# Tuning a minibinder against an ASCH domain

The target is an ASCH domain-containing protein from Streptosporangiaceae.

Target sequence: MRMLTVRQPWAALIVAGIKDVENRPWTTRYRGGLLIHAGRKTDAEGFELMEQLGVALEGPLLHGVILGSVNLTDIRRDSPSPWARLGENHWLLADAQPAVRPMTAIGALGLRPAPAGWEQAFAA

Starting minibinder: SESDLFARLDRIYREENGGEPLDGDDFNRAMNDLEVIDVDDDDEEEKRKLERDFREYLRRKRRAR

Modelled complex:
Amino acid sequence: MRMLTVRQPWAALIVAGIKDVENRPWTTRYRGGLLIHAGRKTDAEGFELMEQLGVALEGPLLHGVILGSVNLTDIRRDSPSPWARLGENHWLLADAQPAVRPMTAIGALGLRPAPAGWEQAFAA
Amino acid sequence: SESDLFARLDRIYREENGGEPLDGDDFNRAMNDLEVIDVDDDDEEEKRKLERDFREYLRRKRRAR
């Protein structure tokens, strides 16, 4: 299990299963479970694209927490997804699962090991 | 943006490694080894500090090999 820090509203869109591609200028050989950590910043482009696509989110946008998890299935540069950014690596995300109890975590640059106790965010 | 920050680190990597591009595994290894926490893309001082730390990191690794 690894963790990736993502700005809002992108992080919430991913965990809701709405955004199926994450864009990064770098790639990794890692495939599998990926915790989505909502960083402290927002990206206005995310709200603009939501409006263009007619997409809405429920509830408040959280920051500084693990929001949920996805499965990183592949990384490509040719995704047709409306969430894919031309010229970046398209991280293909599946099996979005919201955390039962969002967990406070410190954001980081790059792909990190999952923090100790991350499983508690998904315990019923 | 993270694209800008990655481009800055890629430039440094190329300068230190004979023009070789920064790949994602090397980037992630460096960010983990340096324990880089939450860089503010709008804070030029934080970005310049990361650039300096990354250059020193690369030089240390080269000397150890």
């Amino acid at each position: 299990m690894r963790m990736l820090t993502v700005r809002q509203p992108w992080a919430a869109l991913i965990v809701a299963g709405i955004k199926d591609v994450e864009n990064r200028p770098w790639t990794t050989r890692y495939r599998g479970g990926l915790l989505i950590h909502a960083g402290r910043k927002t990206d206005a482009e995310g709200f603009e694209l939501m409006e263009q696509l007619g997409v809405a989110l429920e509830g408040p946008l959280l920051h500084g927490v693990i929001l949920g998890s996805v499965n990183l299935t592949d990384i490509r540069r040719d995704s047709p997804s409306p969430w894919a950014r031309l010229g970046e690596n398209h991280w293909l995300l599946a099996d979005a699962q919201p955390a039962v109890r969002p967990m406070t975590a410190i954001g980081a640059l790059g792909l990190r090991p999952a923090p100790a106790g991350w499983e508690q965010a998904f315990a019923a | 943006s993270e694209s800008d920050l990655f481009a800055r680190l890629d430039r440094i990597y190329r300068e230190e490694n004979g023009g070789e591009p920064l790949d994602g595994d090397d980037f992630n290894r460096a960010m983990n080894d340096l324990e880089v926490i939450d860089v503010d893309d709008d804070d030029e001082e934080e970005k310049r500090k990361l650039e300096r730390d990354f250059r020193e990191y690369l030089r240390r690794k080269r000397r150890a090999r």

All structures and binding effects described here are computed rather than measured.

## The binder's helices and loop

The first candidate carries E2L, in helix 1, and its predicted affinity is about the same as that of the starting design. The binder's Glu2 forms a salt bridge with target Arg24 and a hydrogen bond to Trp26. Leucine can form neither, but it lies against the target's Arg24, Pro25 and Trp26, so nonpolar contact may make up for the polar bonds. The starting design remains the current lead.

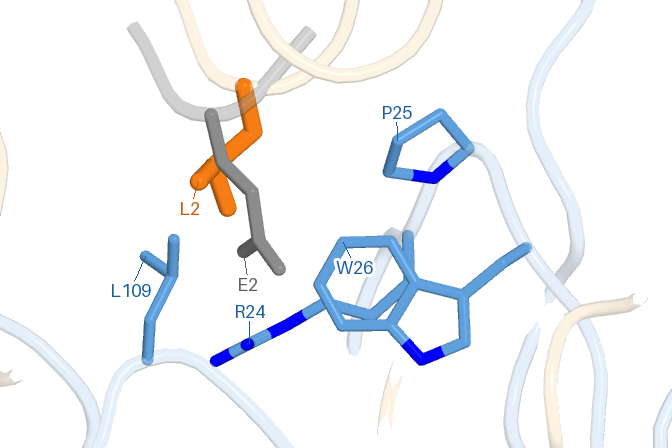
E2L, with the old side chain in gray, the new one in orange, and target Arg24, Pro25, Trp26 and Leu109 in blue. Each close-up shows one of several predicted models, with close polar atoms joined by dashes; some don't hold up in repeat predictions, and the text doesn't count them.

Pairing N28A in helix 2 with V39K in the following loop lowers predicted affinity. The binder's Asn28 touches target Trp26 and Leu111 and hydrogen-bonds to the Leu111 backbone, whereas alanine keeps only the packing against Leu111. Binder residue 39 merely grazes target Arg40 as either valine or lysine. This makes N28A the likelier cause, though the pair does not separate the effects.

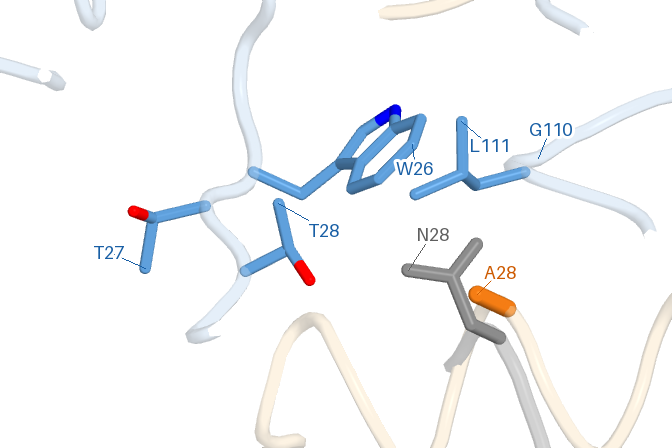
N28A beside target Trp26, Thr28 and Leu111.

The loop substitution D38A leaves predicted affinity essentially unchanged. The binder's Asp38 only brushes target Arg40 and the stretch from Gly107 to Leu109, and alanine is similarly peripheral. The carboxylate appears to contribute little in this design.

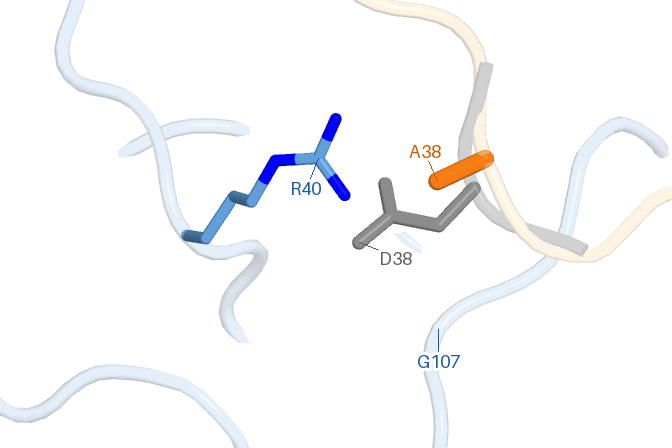
D38A with target Arg40 and Gly107.

With F6D in helix 1, predicted affinity is far lower. The binder's Phe6 rests against the rings of target Pro25 and Trp26, a surface that suits an aromatic group much better than a small, charged one. The candidate cannot be placed reliably on the target, so the loss of this packing is an inference.

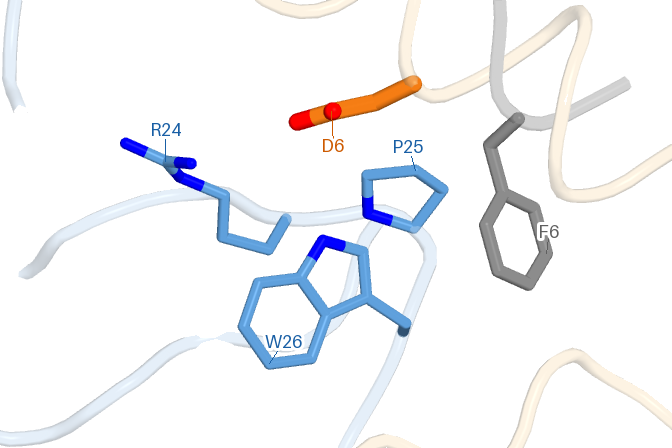
F6D near target Arg24, Pro25 and Trp26.

S3M, also in helix 1, makes no appreciable difference to predicted affinity. The binder's Ser3 hydrogen-bonds to target Glu88, while methionine instead leans against Glu88 and Pro25. The trade seems to be an even one, and serine stays.

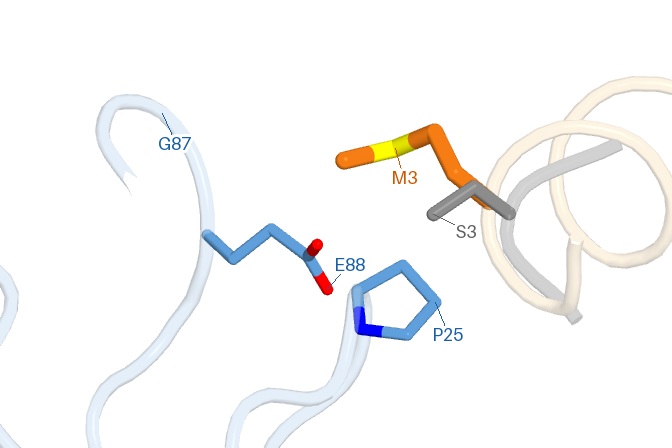
S3M with target Pro25, Gly87 and Glu88.

A candidate combining N28M with the loop substitution I37E has lower predicted affinity. The binder's Met28 contacts target Trp26, Thr28 and Leu111 but loses the hydrogen bond to the Leu111 backbone. Binder Glu37 still meets target Ile106, now placing a charge against a hydrocarbon side chain. Either change could be responsible.

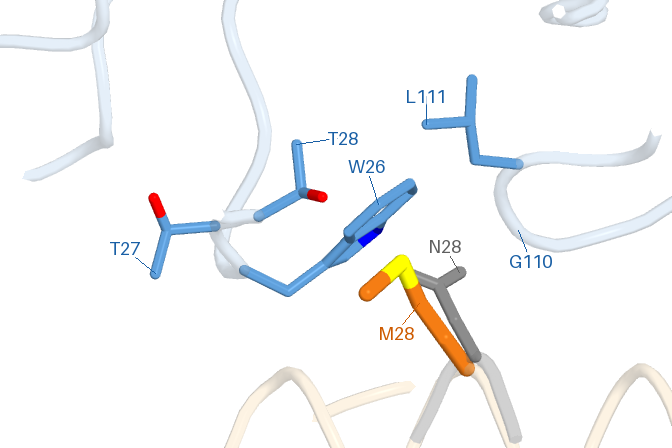
N28M among target Trp26, Thr28 and Leu111.

Predicted affinity holds about level with N32Y in helix 2. The binder's Asn32 hydrogen-bonds to the backbone of target Leu111, and tyrosine gives this up to lie against the target's Arg112 and Pro113. The broader contact plausibly offsets the missing bond, and the current lead is unchanged.

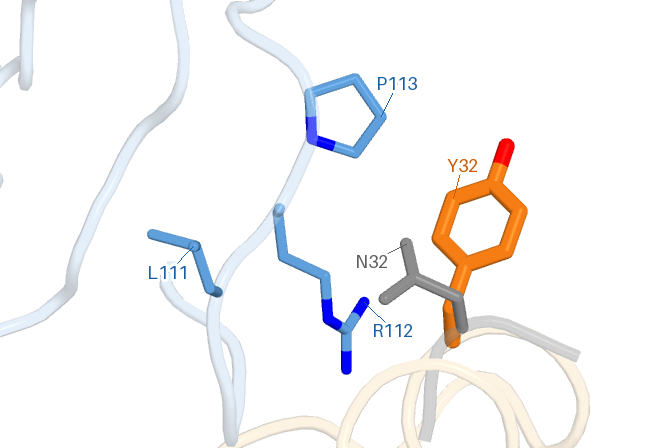
N32Y alongside target Leu111, Arg112 and Pro113.

Placing N28F and M31F together in helix 2 gives lower predicted affinity. The binder's Phe28 touches target Leu111 but loses both the backbone hydrogen bond there and the contact with Trp26. Binder Phe31 stays against target Leu109, as methionine does, but its backbone no longer bonds to Arg112. The rings may be too bulky to preserve these bonds, although neither is tested alone.

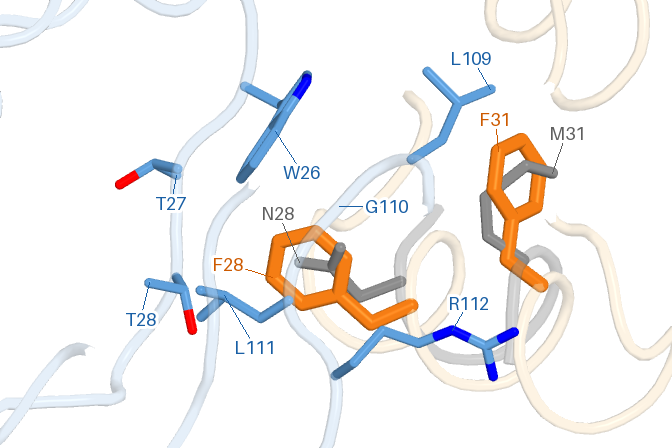
N28F and M31F facing target Trp26, Leu109, Leu111 and Arg112.

The loop substitution I37L raises predicted affinity. The binder's Ile37 sits against target Ile106, while leucine only skims the segment from Ile106 to Leu109, so the contacts do not explain the gain. Moving the side-chain branch away from the backbone might let the loop settle more comfortably. This candidate becomes the current lead, and Leu37 is carried forward.

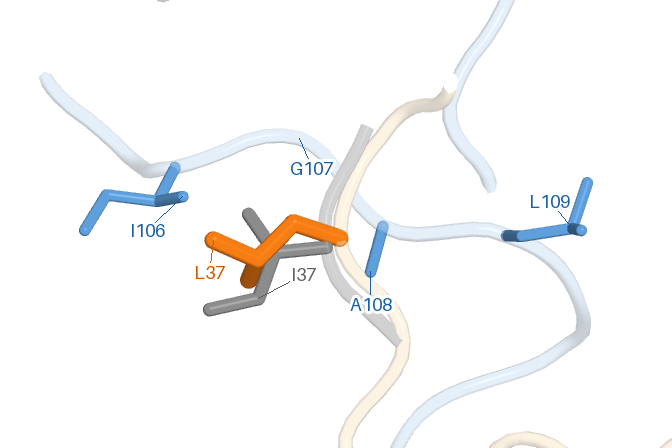
I37L along target Ile106, Gly107, Ala108 and Leu109.

## Around target Arg7, Arg24 and Trp26

When F6D is made in the new lead, predicted affinity is again far lower. This time the binder shifts position, and its Asp6 forms a salt bridge with target Arg24 and a hydrogen bond to Trp26 while touching Pro25. Meanwhile, binder Glu2 and Asn28 lose their respective hydrogen bond and packing with Trp26. Both F6D candidates suggest that this site needs the nonpolar ring, even when aspartate can find polar partners.

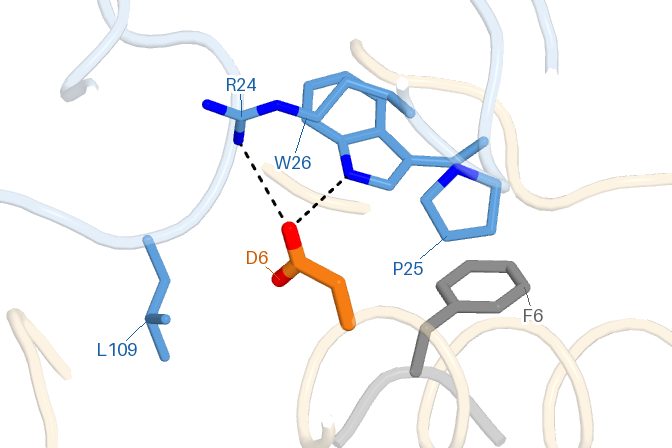
F6D with target Arg24, Pro25, Trp26 and Leu109.

Applied to the same lead, E2L gives far lower predicted affinity. The binder's Leu2 ends up against target Arg7, and the contacts that glutamate makes with Arg24, Pro25 and Trp26 disappear. The backbone bond between binder Val36 and target Leu109 is lost too. Since E2L is neutral in the starting design, its effect seems to depend on whether leucine stays on the Pro25 and Trp26 patch.

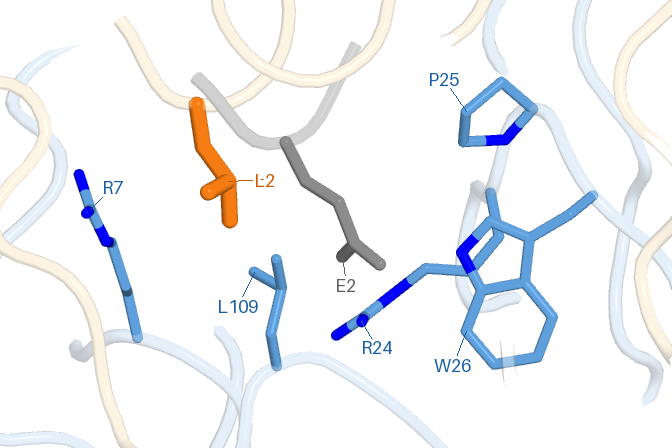
E2L with target Arg7, Arg24, Pro25 and Trp26.

Combining E2L with the loop substitution D41Y yields higher predicted affinity. Here the binder's Leu2 lies against target Arg24, Pro25 and Trp26. Binder Tyr41 replaces aspartate's salt bridge to target Arg7 with a hydrogen bond and packing, a pairing that suits the flat end of arginine. Binder Leu37 also gains a backbone bond to target Leu109, and binder Asp25 gains hydrogen bonds to target Thr28 and the Arg29 backbone.

Because E2L alone fares so poorly on this lead, D41Y makes the difference when Leu2 is present. Whether Leu2 adds anything to Tyr41 is untested. Both substitutions enter the current lead.

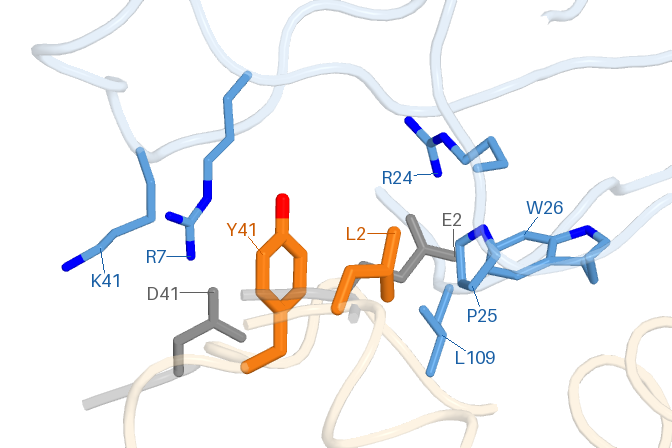
E2L and D41Y with target Arg7, Arg24, Pro25, Trp26 and Lys41.

The next candidate joins F27I in helix 2 to Y41R, and its predicted affinity is much lower. The binder's Phe27 spans target Trp26 and Leu109, but the smaller isoleucine reaches only Trp26. Binder Arg41 brings a positive charge close to target Arg7 and Arg24, and binder Val36 loses its hold on target Leu109. Repulsion and lost packing are both plausible causes, in unknown shares.

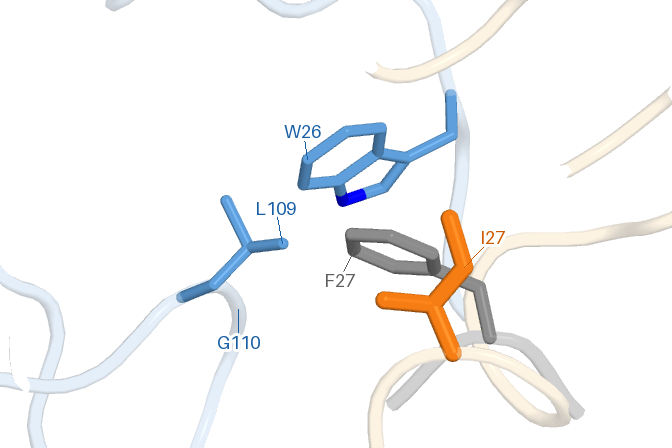
F27I beside target Trp26, Leu109 and Gly110.

## The target's Gly107 to Arg112 loop and the surrounding surface

Predicted affinity drops with V36I in the binder's loop. Binder Val36 nestles against target Leu109 and uses its backbone to bond with the Leu109 backbone and with Arg112. Isoleucine keeps the packing but loses those bonds, and binder Asp38 loses its bonds to the backbones of target Arg40 and Gly107, despite gaining a salt bridge to Arg40. The extra carbon may push the loop out of alignment.

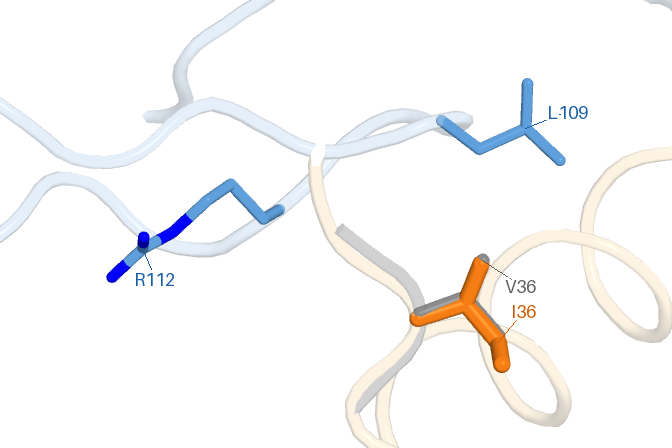
V36I next to target Leu109 and Arg112.

In helix 1, S3N results in lower predicted affinity. Both serine and asparagine make only marginal contact with target Pro25 and Glu88 here, so the local contacts offer no explanation. Farther away, binder Leu37 and Asp38 lose hydrogen bonds to the target backbone, which may point to an indirect effect.

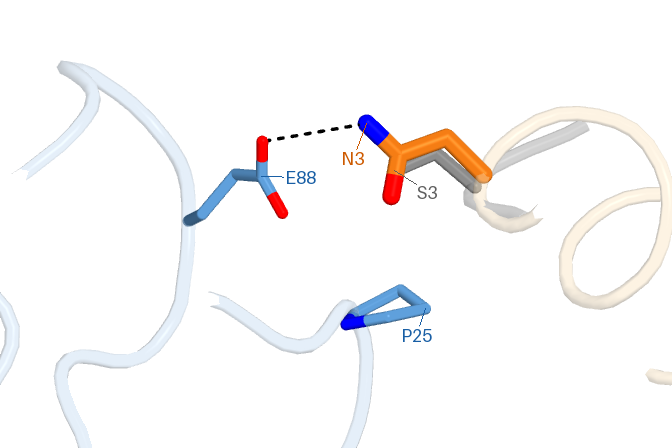
S3N near target Pro25 and Glu88.

G24S and D25Q together, at the start of helix 2, leave predicted affinity far lower. The binder's Ser24 adds packing against target Trp26 and Thr27 and a bond to the Thr27 backbone, where glycine hardly makes contact. Binder Gln25, however, loses aspartate's salt bridge to target Arg29 and its hydrogen bonds to Thr28 and the Arg29 backbone. The missing charge may be to blame, but serine could also displace the helix.

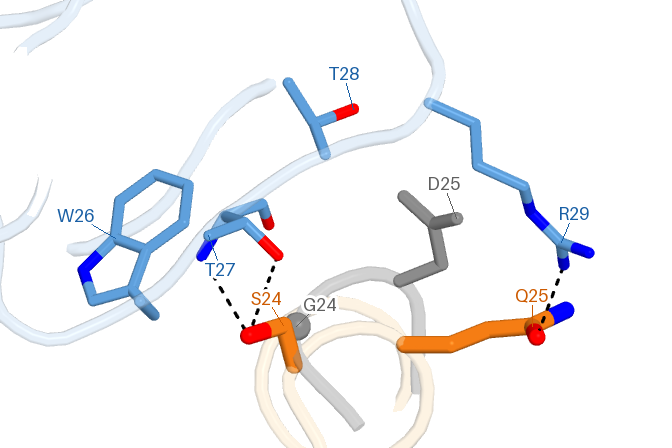
G24S and D25Q along target Trp26, Thr27, Thr28 and Arg29.

With N28H in helix 2, predicted affinity is higher. The binder's His28 keeps asparagine's packing and backbone hydrogen bond at target Leu111, and its ring also reaches Trp26 and Gly110. Binder Asn32 regains its own bond to the Leu111 backbone, although binder Asp25 loses its hydrogen bonds. Histidine seems to add contact without sacrificing the bond that alanine, methionine and phenylalanine all lose. The substitution is kept.

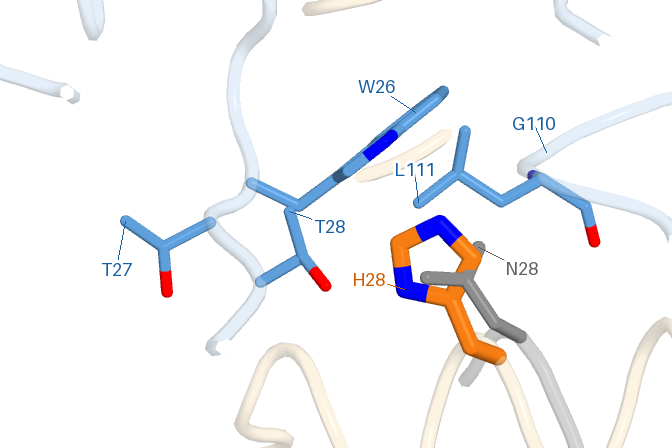
N28H among target Trp26, Gly110 and Leu111.

## The whole interface

The best design carries E2L, N28H, I37L and D41Y. Its predicted affinity is far higher than that of the starting design, and its interface is modelled with confidence.

Final sequence: SLSDLFARLDRIYREENGGEPLDGDDFHRAMNDLEVLDVDYDDEEEKRKLERDFREYLRRKRRAR

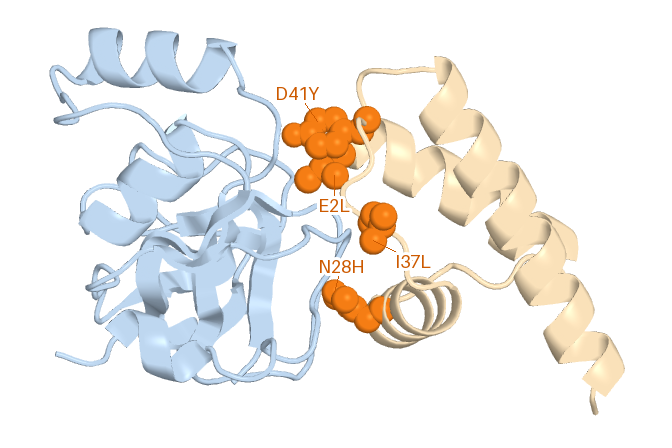
The final complex, with the target in pale blue, the binder in pale orange, and the E2L, N28H, I37L and D41Y side chains as orange spheres.

The predictions favor a binder that covers the target's Pro25, Trp26 and Leu109 with nonpolar side chains. Binder Phe6 has the clearest support, with Phe27, Met31 and Val36 completing the cover. Leucine fits at binder position 2 alongside Tyr41, but it is not a dependable gain by itself.

Along the target's Gly107 to Arg112 loop, they favor side chains that preserve hydrogen bonds to the backbone. In the binder, that means a hydrogen-bonding ring such as histidine at position 28 and a compact valine at 36. Leucine is also preferred to isoleucine at 37, for less clear reasons.

The target's basic residues are met by acidic or aromatic partners. Binder Asp25 pairs with target Arg29, binder Asp40, Asp42 and Glu46 engage the cluster of target Arg7, Arg40 and Lys41, and binder Tyr41 lies against Arg7.

The predictions argue against aspartate at binder position 6, isoleucine at 36 and asparagine at 3. Less directly, since the evidence comes from paired substitutions, they also discourage a positive charge at 41, a smaller side chain at 27, removing the charge at 25, and a side chain at 28 that cannot donate a hydrogen bond.